# Varying a nanobody against RuvC

The target was the crossover junction endodeoxyribonuclease RuvC from an unclassified Candidatus Omnitrophota organism, possibly just one domain of it. RuvC enzymes cut Holliday junctions in DNA. The site comprised a strand, an adjoining loop and one face of a helix.

Target sequence: MKILGVDPGTRKTGVGLIETQGSGYQLVYSGIIQNPANRPIAERLQTIYRALSDIIDQLKPDILALEDIFYGKDFRAMVRIGEARACAMLAASGKSVPVVEYAPAQVKQAVSGNGQASKLQVQQMIKTLLHLKTLPQSDSSDALAVAICHGHRSRFGRLQEAGIQTYGKKTIFSVKKNKKGWDLVSLSQRQAR

Starting nanobody: QVQLQESGGGLVQAGGSLRLTCALSERIDSNISLGWFRQPPGKEREFVASLHWALRTTHYTDSVKGRFTISRDNAENTLYLQMNSLKTEDTAVYYCAASDSIAFDYEDAAKYWGQGTQVTVSS

Predicted structure:
């Protein structure tokens, strides 16, 4: 399974593609889409959309993974993140690639075992999980983290499905966008009963 | 530390063809995009075409689509711009550039620049 993680931003959008291999993962591609802040927003968004569409066409991911939006005090940053997220969703939807979302704490927990892990701790775990020679670039590490998060969650769901009774939703990562990461937590809480 | 050197510019009549070459001093990382920009007389430098080295994805400004082709030779560590059906408005200094961005269609994303090569299209 090929999982495309995206860390959206109108100035920098991180991209990380991993492939599952047995119980592990392999890095397929990572990079950033850069736009200078003085470039008009509509042009920045067009570049992000075109680049993600090209990546999807060339690398053929099975799913696109995003961090869920969380409320912060910086309204301008939230608006820009939302605009860049829309580009990722449109690029995936236009190519029939399902989109899944995870809360930031879920991503950290899945990668490092600690929902409060430092950025360096997360980067060190990504290096280990993907067999990298050096720490991943800061700008693409969050994209790789959300891809790994989906990889772990999809395997955990399949293992529970094989060994446990029906949970009501077997394919939470299919074609439907989940609302916040709470949908995934809700399924996990149902499974934990 | 990447050095870029353009060649292949010159004088050509409208409707003619020219191939620009950009030699790279170092082997390219998979995360690098390369591009061609041009500065027409009395105008600001503008985007022409870009290519992501590893993904081989390409992008062109609208005015050159169907006439220009960007390509690479990995063995020679070289980027090309094949320019066909040249028009007098294609007259410019052409620059090779490199960027860390997956998409490279804006000059401020450039990390390295070549010295430029003059292309003159006469009517």
């Amino acid at each position: 399974m090929k999982i495309l993680g995206v860390d959206p931003g109108t100035r920098k959008t991180g991209v990380g593609l991993i492939e599952t291999q047995g119980s592990g993962y392999q890095l397929v591609y990572s990079g950033i889409i850069q736009n200078p802040a003085n470039r008009p927003i509509a042009e920045r968004l067009q570049t992000i959309y075109r680049a993600l569409s090209d990546i999807i066409d060339q690398l053929k991911p099975d799913i696109l993974a995003l961090e869920d939006i969380f409320y912060g005090k910086d309204f301008r940053a939230m608006v820009r993140i939302g605009e860049a997220r829309a580009c990722a969703m449109l690029a995936a939807s236009g190519k029939s690639v399902p989109v899944v979302e995870y809360a930031p704490a879920q991503v950290k927990q899945a990668v490092s075992g600690n929902g409060q892990a430092s950025k360096l701790q997360v980067q060190q775990m990504i290096k280990t999980l993907l067999h990298l020679k050096t720490l991943p670039q800061s700008d693409s590490s969050d994209a790789l983290a959300v891809a790994i998060c989906h990889g772990h969650r999809s395997r955990f769901g399949r293992l529970q499905e094989a060994g446990i009774q029906t949970y009501g939703k077997k394919t939470i990562f299919s074609v439907k966008k989940n609302k916040k990461g709470w949908d995934l937590v809700s399924l996990s809480q149902r499974q934990a009963r | 530390q990447v050095q870029l050197q353009e060649s292949g510019g010159g004088l050509v009549q409208a409707g003619g063809s020219l191939r620009l070459t950009c030699a790279l001093s170092e082997r390219i990382d998979s995360n690098i995009s390369l591009g061609w920009f041009r500065q027409p007389p009395g105008k600001e430098r503008e985007f022409v075409a870009s290519l992501h080295w590893a993904l081989r994805t390409t992008h062109y400004t609208d005015s050159v689509k169907g006439r220009f082709t960007i390509s690479r030779d990995n063995a020679e560590n070289t980027l090309y711009l094949q320019m066909n059906s040249l028009k007098t408005e294609d007259t410019a200094v052409y620059y090779c550039a490199a960027s860390d961005s997956i998409a490279f269609d804006y000059e401020d994303a450039a990390k390295y620049w070549g010295q430029g090569t003059q292309v003159t299209v006469s009517s």

All structures and binding effects described here came from prediction, not measurement. Numbering ran sequentially along each chain, without an antibody scheme. Each variant carried replacements in the nanobody and was compared with the parent sequence, the best design up to that point.

## The strand and its flanks

The first variant changed serine 30 to aspartate in CDR1 and leucine 55 to valine in CDR2, which was predicted to weaken affinity. Position 30 only grazed target Tyr29 either way. Leu55 had lain against target Tyr29 and Leu59, but the shorter valine reached only Tyr29, possibly leaving a hydrophobic patch less covered.

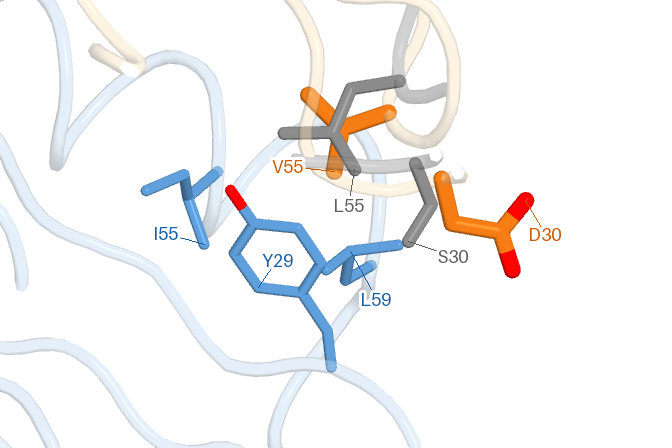
Leucine 55 to valine and serine 30 to aspartate near target Tyr29, Ile55 and Leu59, with old side chains gray, new ones orange and target residues blue. Here and below, any dashes link polar atoms that lie close in one sampled model; only those that persist from model to model count as bonds in the text.

Next to the parent sequence, the variant with isoleucine 102 to leucine and aspartate 105 to glutamine, both in CDR3, bound worse in the model. Leucine kept the backbone hydrogen bond to target Ile32 and most hydrophobic contacts, but lost Gly31. Neutral glutamine still hydrogen-bonded to target Thr47 but gave up salt bridges to Arg39 and Arg50, a plausible cost.

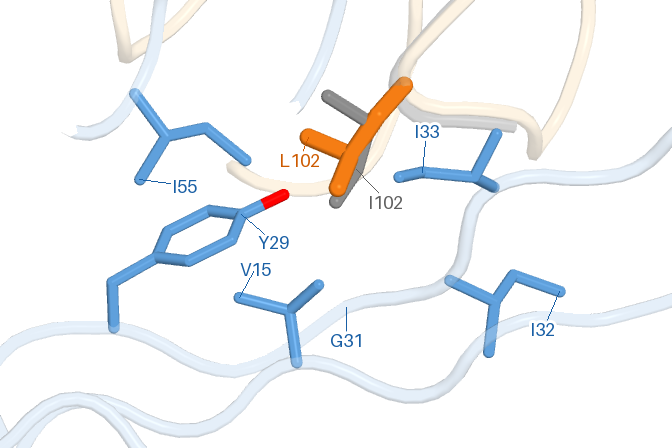
Isoleucine 102 to leucine among target Val15, Tyr29, Gly31, Ile32, Ile33 and Ile55.

Per the model, aspartate 100 to isoleucine with tyrosine 106 to phenylalanine probably impaired recognition severely. Asp100 had brushed target Ile32 and Gln34, while Tyr106 had rested on Pro36 and Arg39. Both replacements removed polar groups, but no reliable complex emerged to show which mattered.

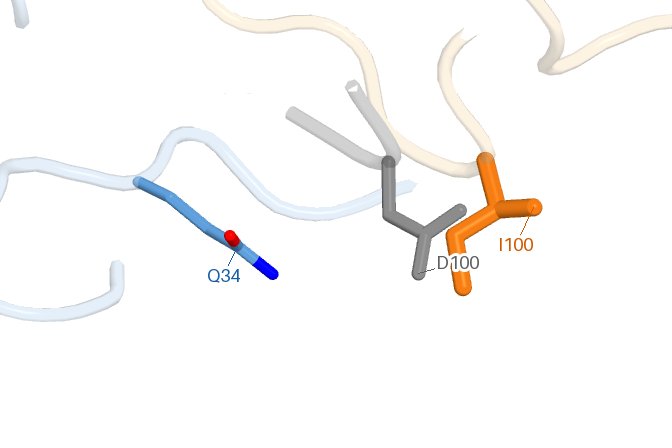
Aspartate 100 to isoleucine beside target Gln34.

For aspartate 100 to isoleucine, tyrosine 106 to glutamate and aspartate 108 to isoleucine, the predicted call was greatly reduced binding. Tyr106 and Asp108 had both touched target Pro36, and the variant's placement was too uncertain to read new contacts. Ile100, shared with the previous variant, was a suspect but was never tested alone.

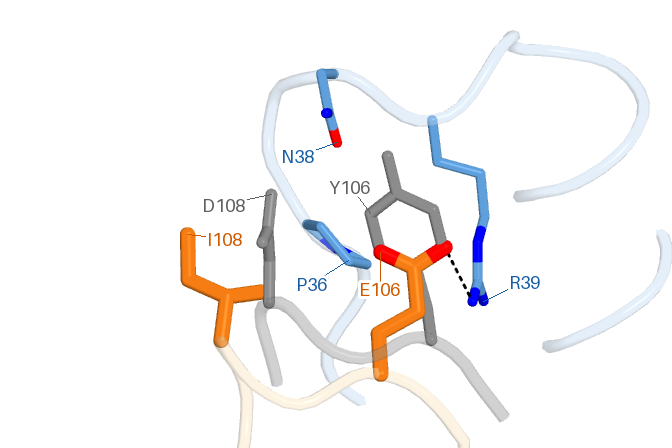
Tyrosine 106 to glutamate and aspartate 108 to isoleucine near target Pro36, Asn38 and Arg39.

Serine 99 to phenylalanine, serine 101 to aspartate and isoleucine 102 to valine made a far poorer predicted binder, again without a trustworthy complex. Ser99 had made no lasting contact, whereas Ser101 had hydrogen-bonded to the backbone of target Gln34. Added bulk or charge beside the strand may have interfered.

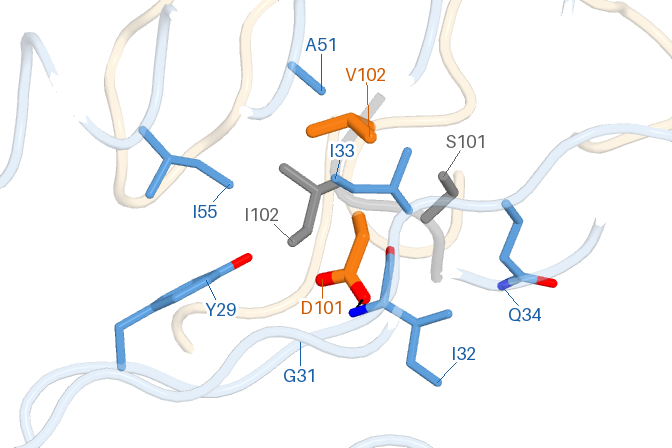
Isoleucine 102 to valine and serine 101 to aspartate along target Tyr29 and Gly31 through Gln34.

With asparagine 31 to proline, aspartate 100 to glycine and alanine 103 to proline, the modelled complex was likely looser. Pro31 met target Tyr29, Pro103 met Thr47 and Gly100 made no lasting contact. Ile102 gained a backbone hydrogen bond to target Gln34, but Ser101 lost its own and His59 left target Arg50. Altered backbone flexibility may have reshaped the loops.

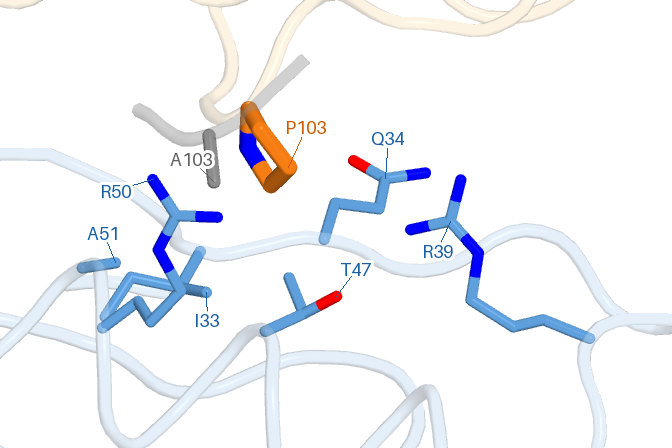
Alanine 103 to proline near target Ile33, Thr47, Arg50 and Ala51.

## The Pro36 loop and the helix face

Arginine 56 to glycine with alanine 109 to leucine improved predicted affinity, and this variant became the parent sequence. Neither original residue had steadily touched the target, nor did Gly56. Leu109, however, reached target Gln34 and Pro36, while the salt bridge to Arg39 passed from Asp105 to Asp108. Leucine covering the proline ring was a plausible gain, though its effect was not separated from glycine's.

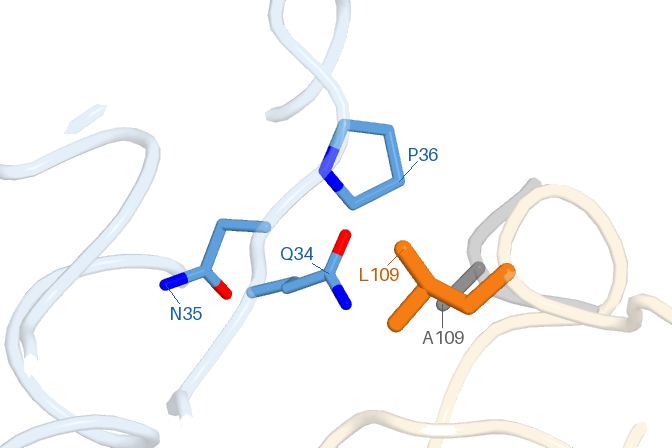
Alanine 109 to leucine beside target Gln34, Asn35 and Pro36.

The variant with serine 101 to alanine, alanine 103 to phenylalanine and tyrosine 106 to lysine was computed to bind far worse. Lacking a hydroxyl, Ala101 lost the hydrogen bond to the target Gln34 backbone. Phe103 pressed against target Thr47 and Arg50, perhaps crowding the helix. Lys106 left Pro36 and only skimmed the like-charged Arg39.

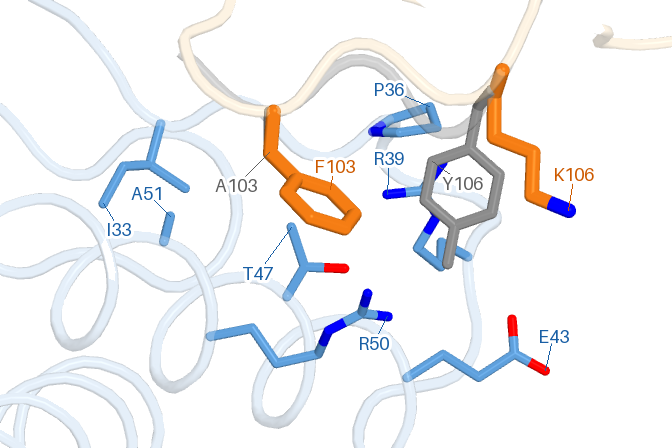
Alanine 103 to phenylalanine and tyrosine 106 to lysine near target Pro36, Arg39, Thr47 and Arg50.

In the model, serine 30 to aspartate with alanine 103 to isoleucine probably impaired recognition. Asp30 lost serine's faint touch on target Tyr29. Ile103 sat against target Thr47 and Ala51, which alanine had only grazed, but Asp108 lost Pro36 and ceded Arg39 to Asp105. The branched side chain may have nudged CDR3 aside.

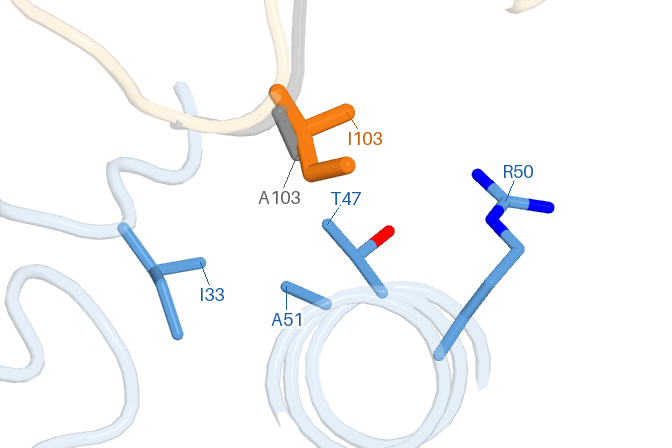
Alanine 103 to isoleucine near target Ile33, Thr47, Arg50 and Ala51.

The prediction for serine 101 to asparagine with tyrosine 106 to glycine was sharply reduced binding. Asn101 preserved serine's contacts with target Gln34, although Asp100 lost a hydrogen bond to that residue and Leu109 slipped off it. Gly106 abandoned target Pro36 and scarcely reached Arg39, and its flexibility may have unsettled CDR3.

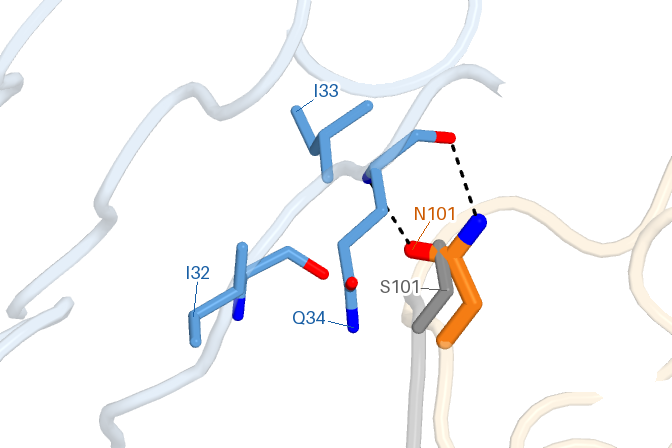
Serine 101 to asparagine beside target Ile32, Ile33 and Gln34.

## Across the site, from Tyr29 to Pro36

Histidine 52 to asparagine, isoleucine 102 to valine and tyrosine 106 to serine made a better predicted binder, which became the parent sequence. Asn52 kept the hydrogen bond to target Tyr29 with less bulk, and binder Ala54 settled against that ring. Val102 held the strand but lost target Val15 and Ile55. Ser106 touched only Pro36, and the Arg39 salt bridge returned from Asp108 to Asp105. Smaller side chains may have seated the loops better, but the contacts did not clearly explain the gain.

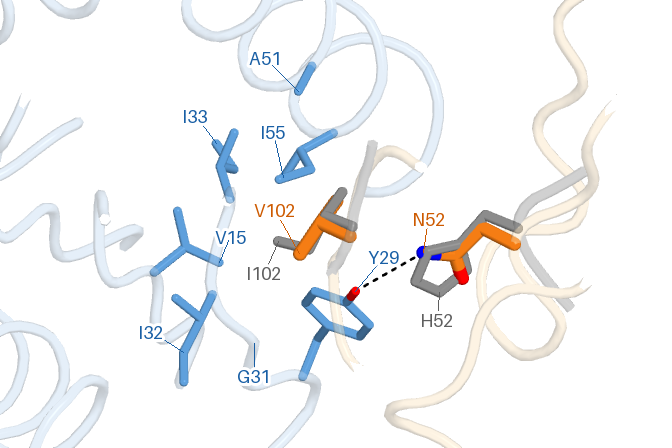
Isoleucine 102 to valine and histidine 52 to asparagine near target Val15, Tyr29, Ile32, Ile33 and Ile55.

With alanine 103 to leucine, serine 106 to tyrosine and leucine 109 to alanine, the predicted complex was likely about as tight as before, and the parent sequence stayed. The nanobody shifted: Leu103 met target Arg50 and Ala51, and Tyr106 covered Gln34 through Pro36 as Ala109 withdrew. Asp105 lost its salt bridge to target Arg50. Gains and losses apparently balanced, with tyrosine perhaps standing in for Leu109.

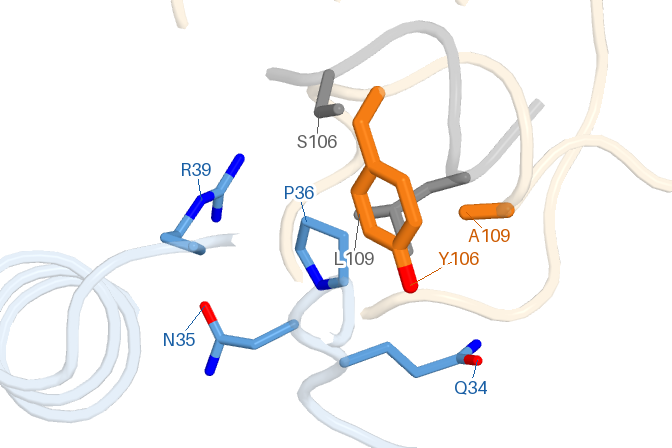
Serine 106 to tyrosine and leucine 109 to alanine near target Gln34, Asn35, Pro36 and Arg39.

Leucine 55 to phenylalanine, valine 102 to leucine and alanine 103 to methionine weakened predicted affinity. Phe55 added target Ile55 and Gln58, and Met103 lay along Thr47, Arg50 and Ala51. Leu102 gained target Ile55 but lost side-chain contact with Gly31 and Ile32. Hydrogen bonds from Asn52 to target Tyr29 and Asp100 to target Gln34 disappeared, suggesting that bulk displaced polar partners.

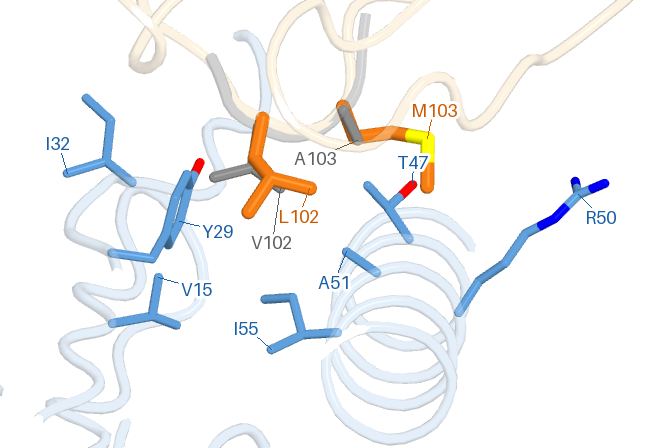
Valine 102 to leucine and alanine 103 to methionine near target Tyr29, Ile32, Thr47, Arg50 and Ile55.

The variant with asparagine 31 to glutamine, asparagine 52 to phenylalanine and leucine 109 to tryptophan was predicted to bind far worse and could not be placed reliably. Asn31 had only brushed target Ser30. Phenylalanine could not supply Asn52's hydrogen bond to target Tyr29, and tryptophan may have been too large beside Gln34 and Pro36.

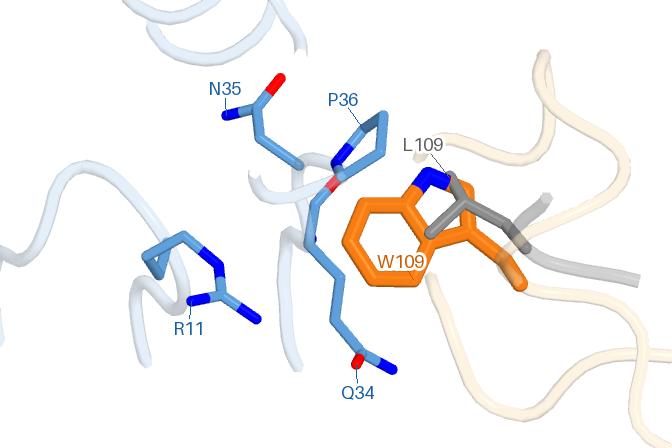
Leucine 109 to tryptophan near target Arg11, Gln34, Asn35 and Pro36.

According to the model, asparagine 52 to glutamate, alanine 103 to threonine and leucine 109 to asparagine probably impaired recognition. Glu52 lost the hydrogen bond to target Tyr29, and binder Ala54 also left that ring. Thr103 touched target Thr47, while Asn109 traded leucine's nonpolar contacts for a hydrogen bond to the Gln34 backbone. These additions apparently did not repay the losses.

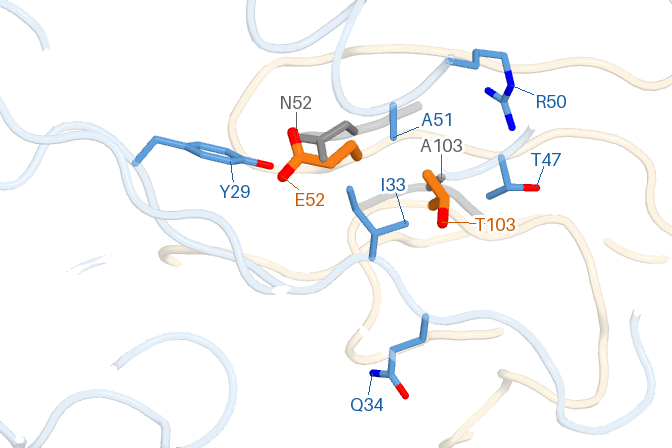
Alanine 103 to threonine and asparagine 52 to glutamate near target Tyr29, Gln34, Thr47 and Arg50.

For leucine 55 to histidine with serine 101 to tyrosine, the computed result was much weaker binding. The more polar His55 kept target Tyr29 but lost Leu59. Tyr101 leaned on target Ile32 and Gln34 without serine's backbone hydrogen bond. Asp100 also lost its bond to target Gln34 and Val102 left Tyr29, suggesting that the ring pushed CDR3 out of position.

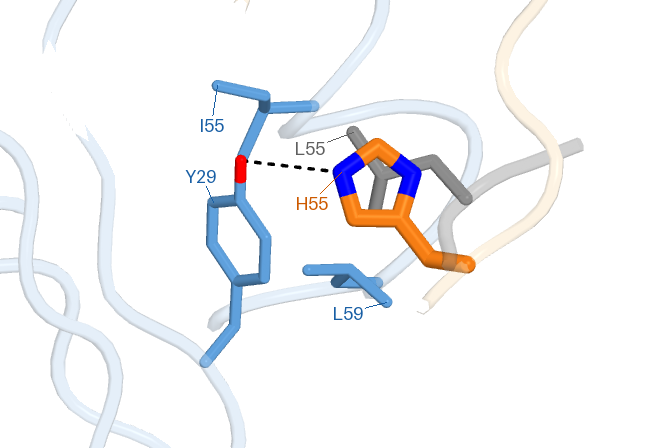
Leucine 55 to histidine near target Tyr29, Ile55 and Leu59.

## What the site favored

The best design carried Asn52, Gly56, Val102, Ser106 and Leu109. It was predicted to bind far better than the start, with a confidently modelled interface.

Final nanobody: QVQLQESGGGLVQAGGSLRLTCALSERIDSNISLGWFRQPPGKEREFVASLNWALGTTHYTDSVKGRFTISRDNAENTLYLQMNSLKTEDTAVYYCAASDSVAFDSEDLAKYWGQGTQVTVSS

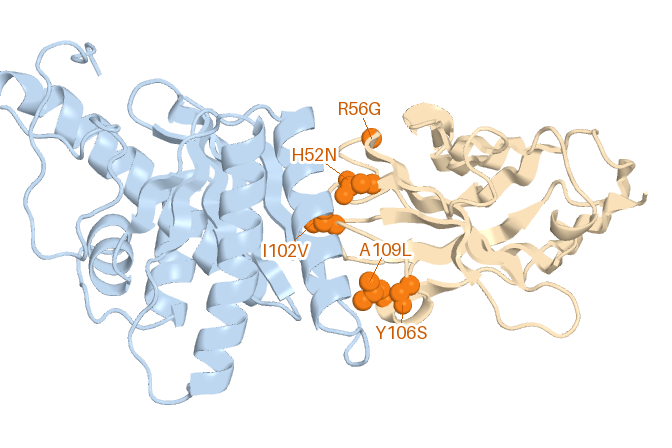
The whole final complex, with the target pale blue, the binder pale orange and side chains differing from the start as orange spheres.

Replacements always came in groups, so single-position preferences remained inferences. The predictions favored a β-branched hydrophobic residue at binder position 102, backbone-paired with target Ile32 and flanked by Asp100 and Ser101 hydrogen-bonding to target Gln34. Target Tyr29 suited a compact hydrogen-bonding partner at 52 and leucine at 55, which also reached Leu59. Target Arg39 and Arg50 suited an acidic residue at 105, and Pro36 suited cover from Leu109, with serine or tyrosine at 106.

The predictions argued against replacing Ser101, Asp100 or Leu55, and against leucine at 102. Enlarging Ala103 never accompanied an improvement, and added bulk was best avoided wherever it cost established hydrogen bonds.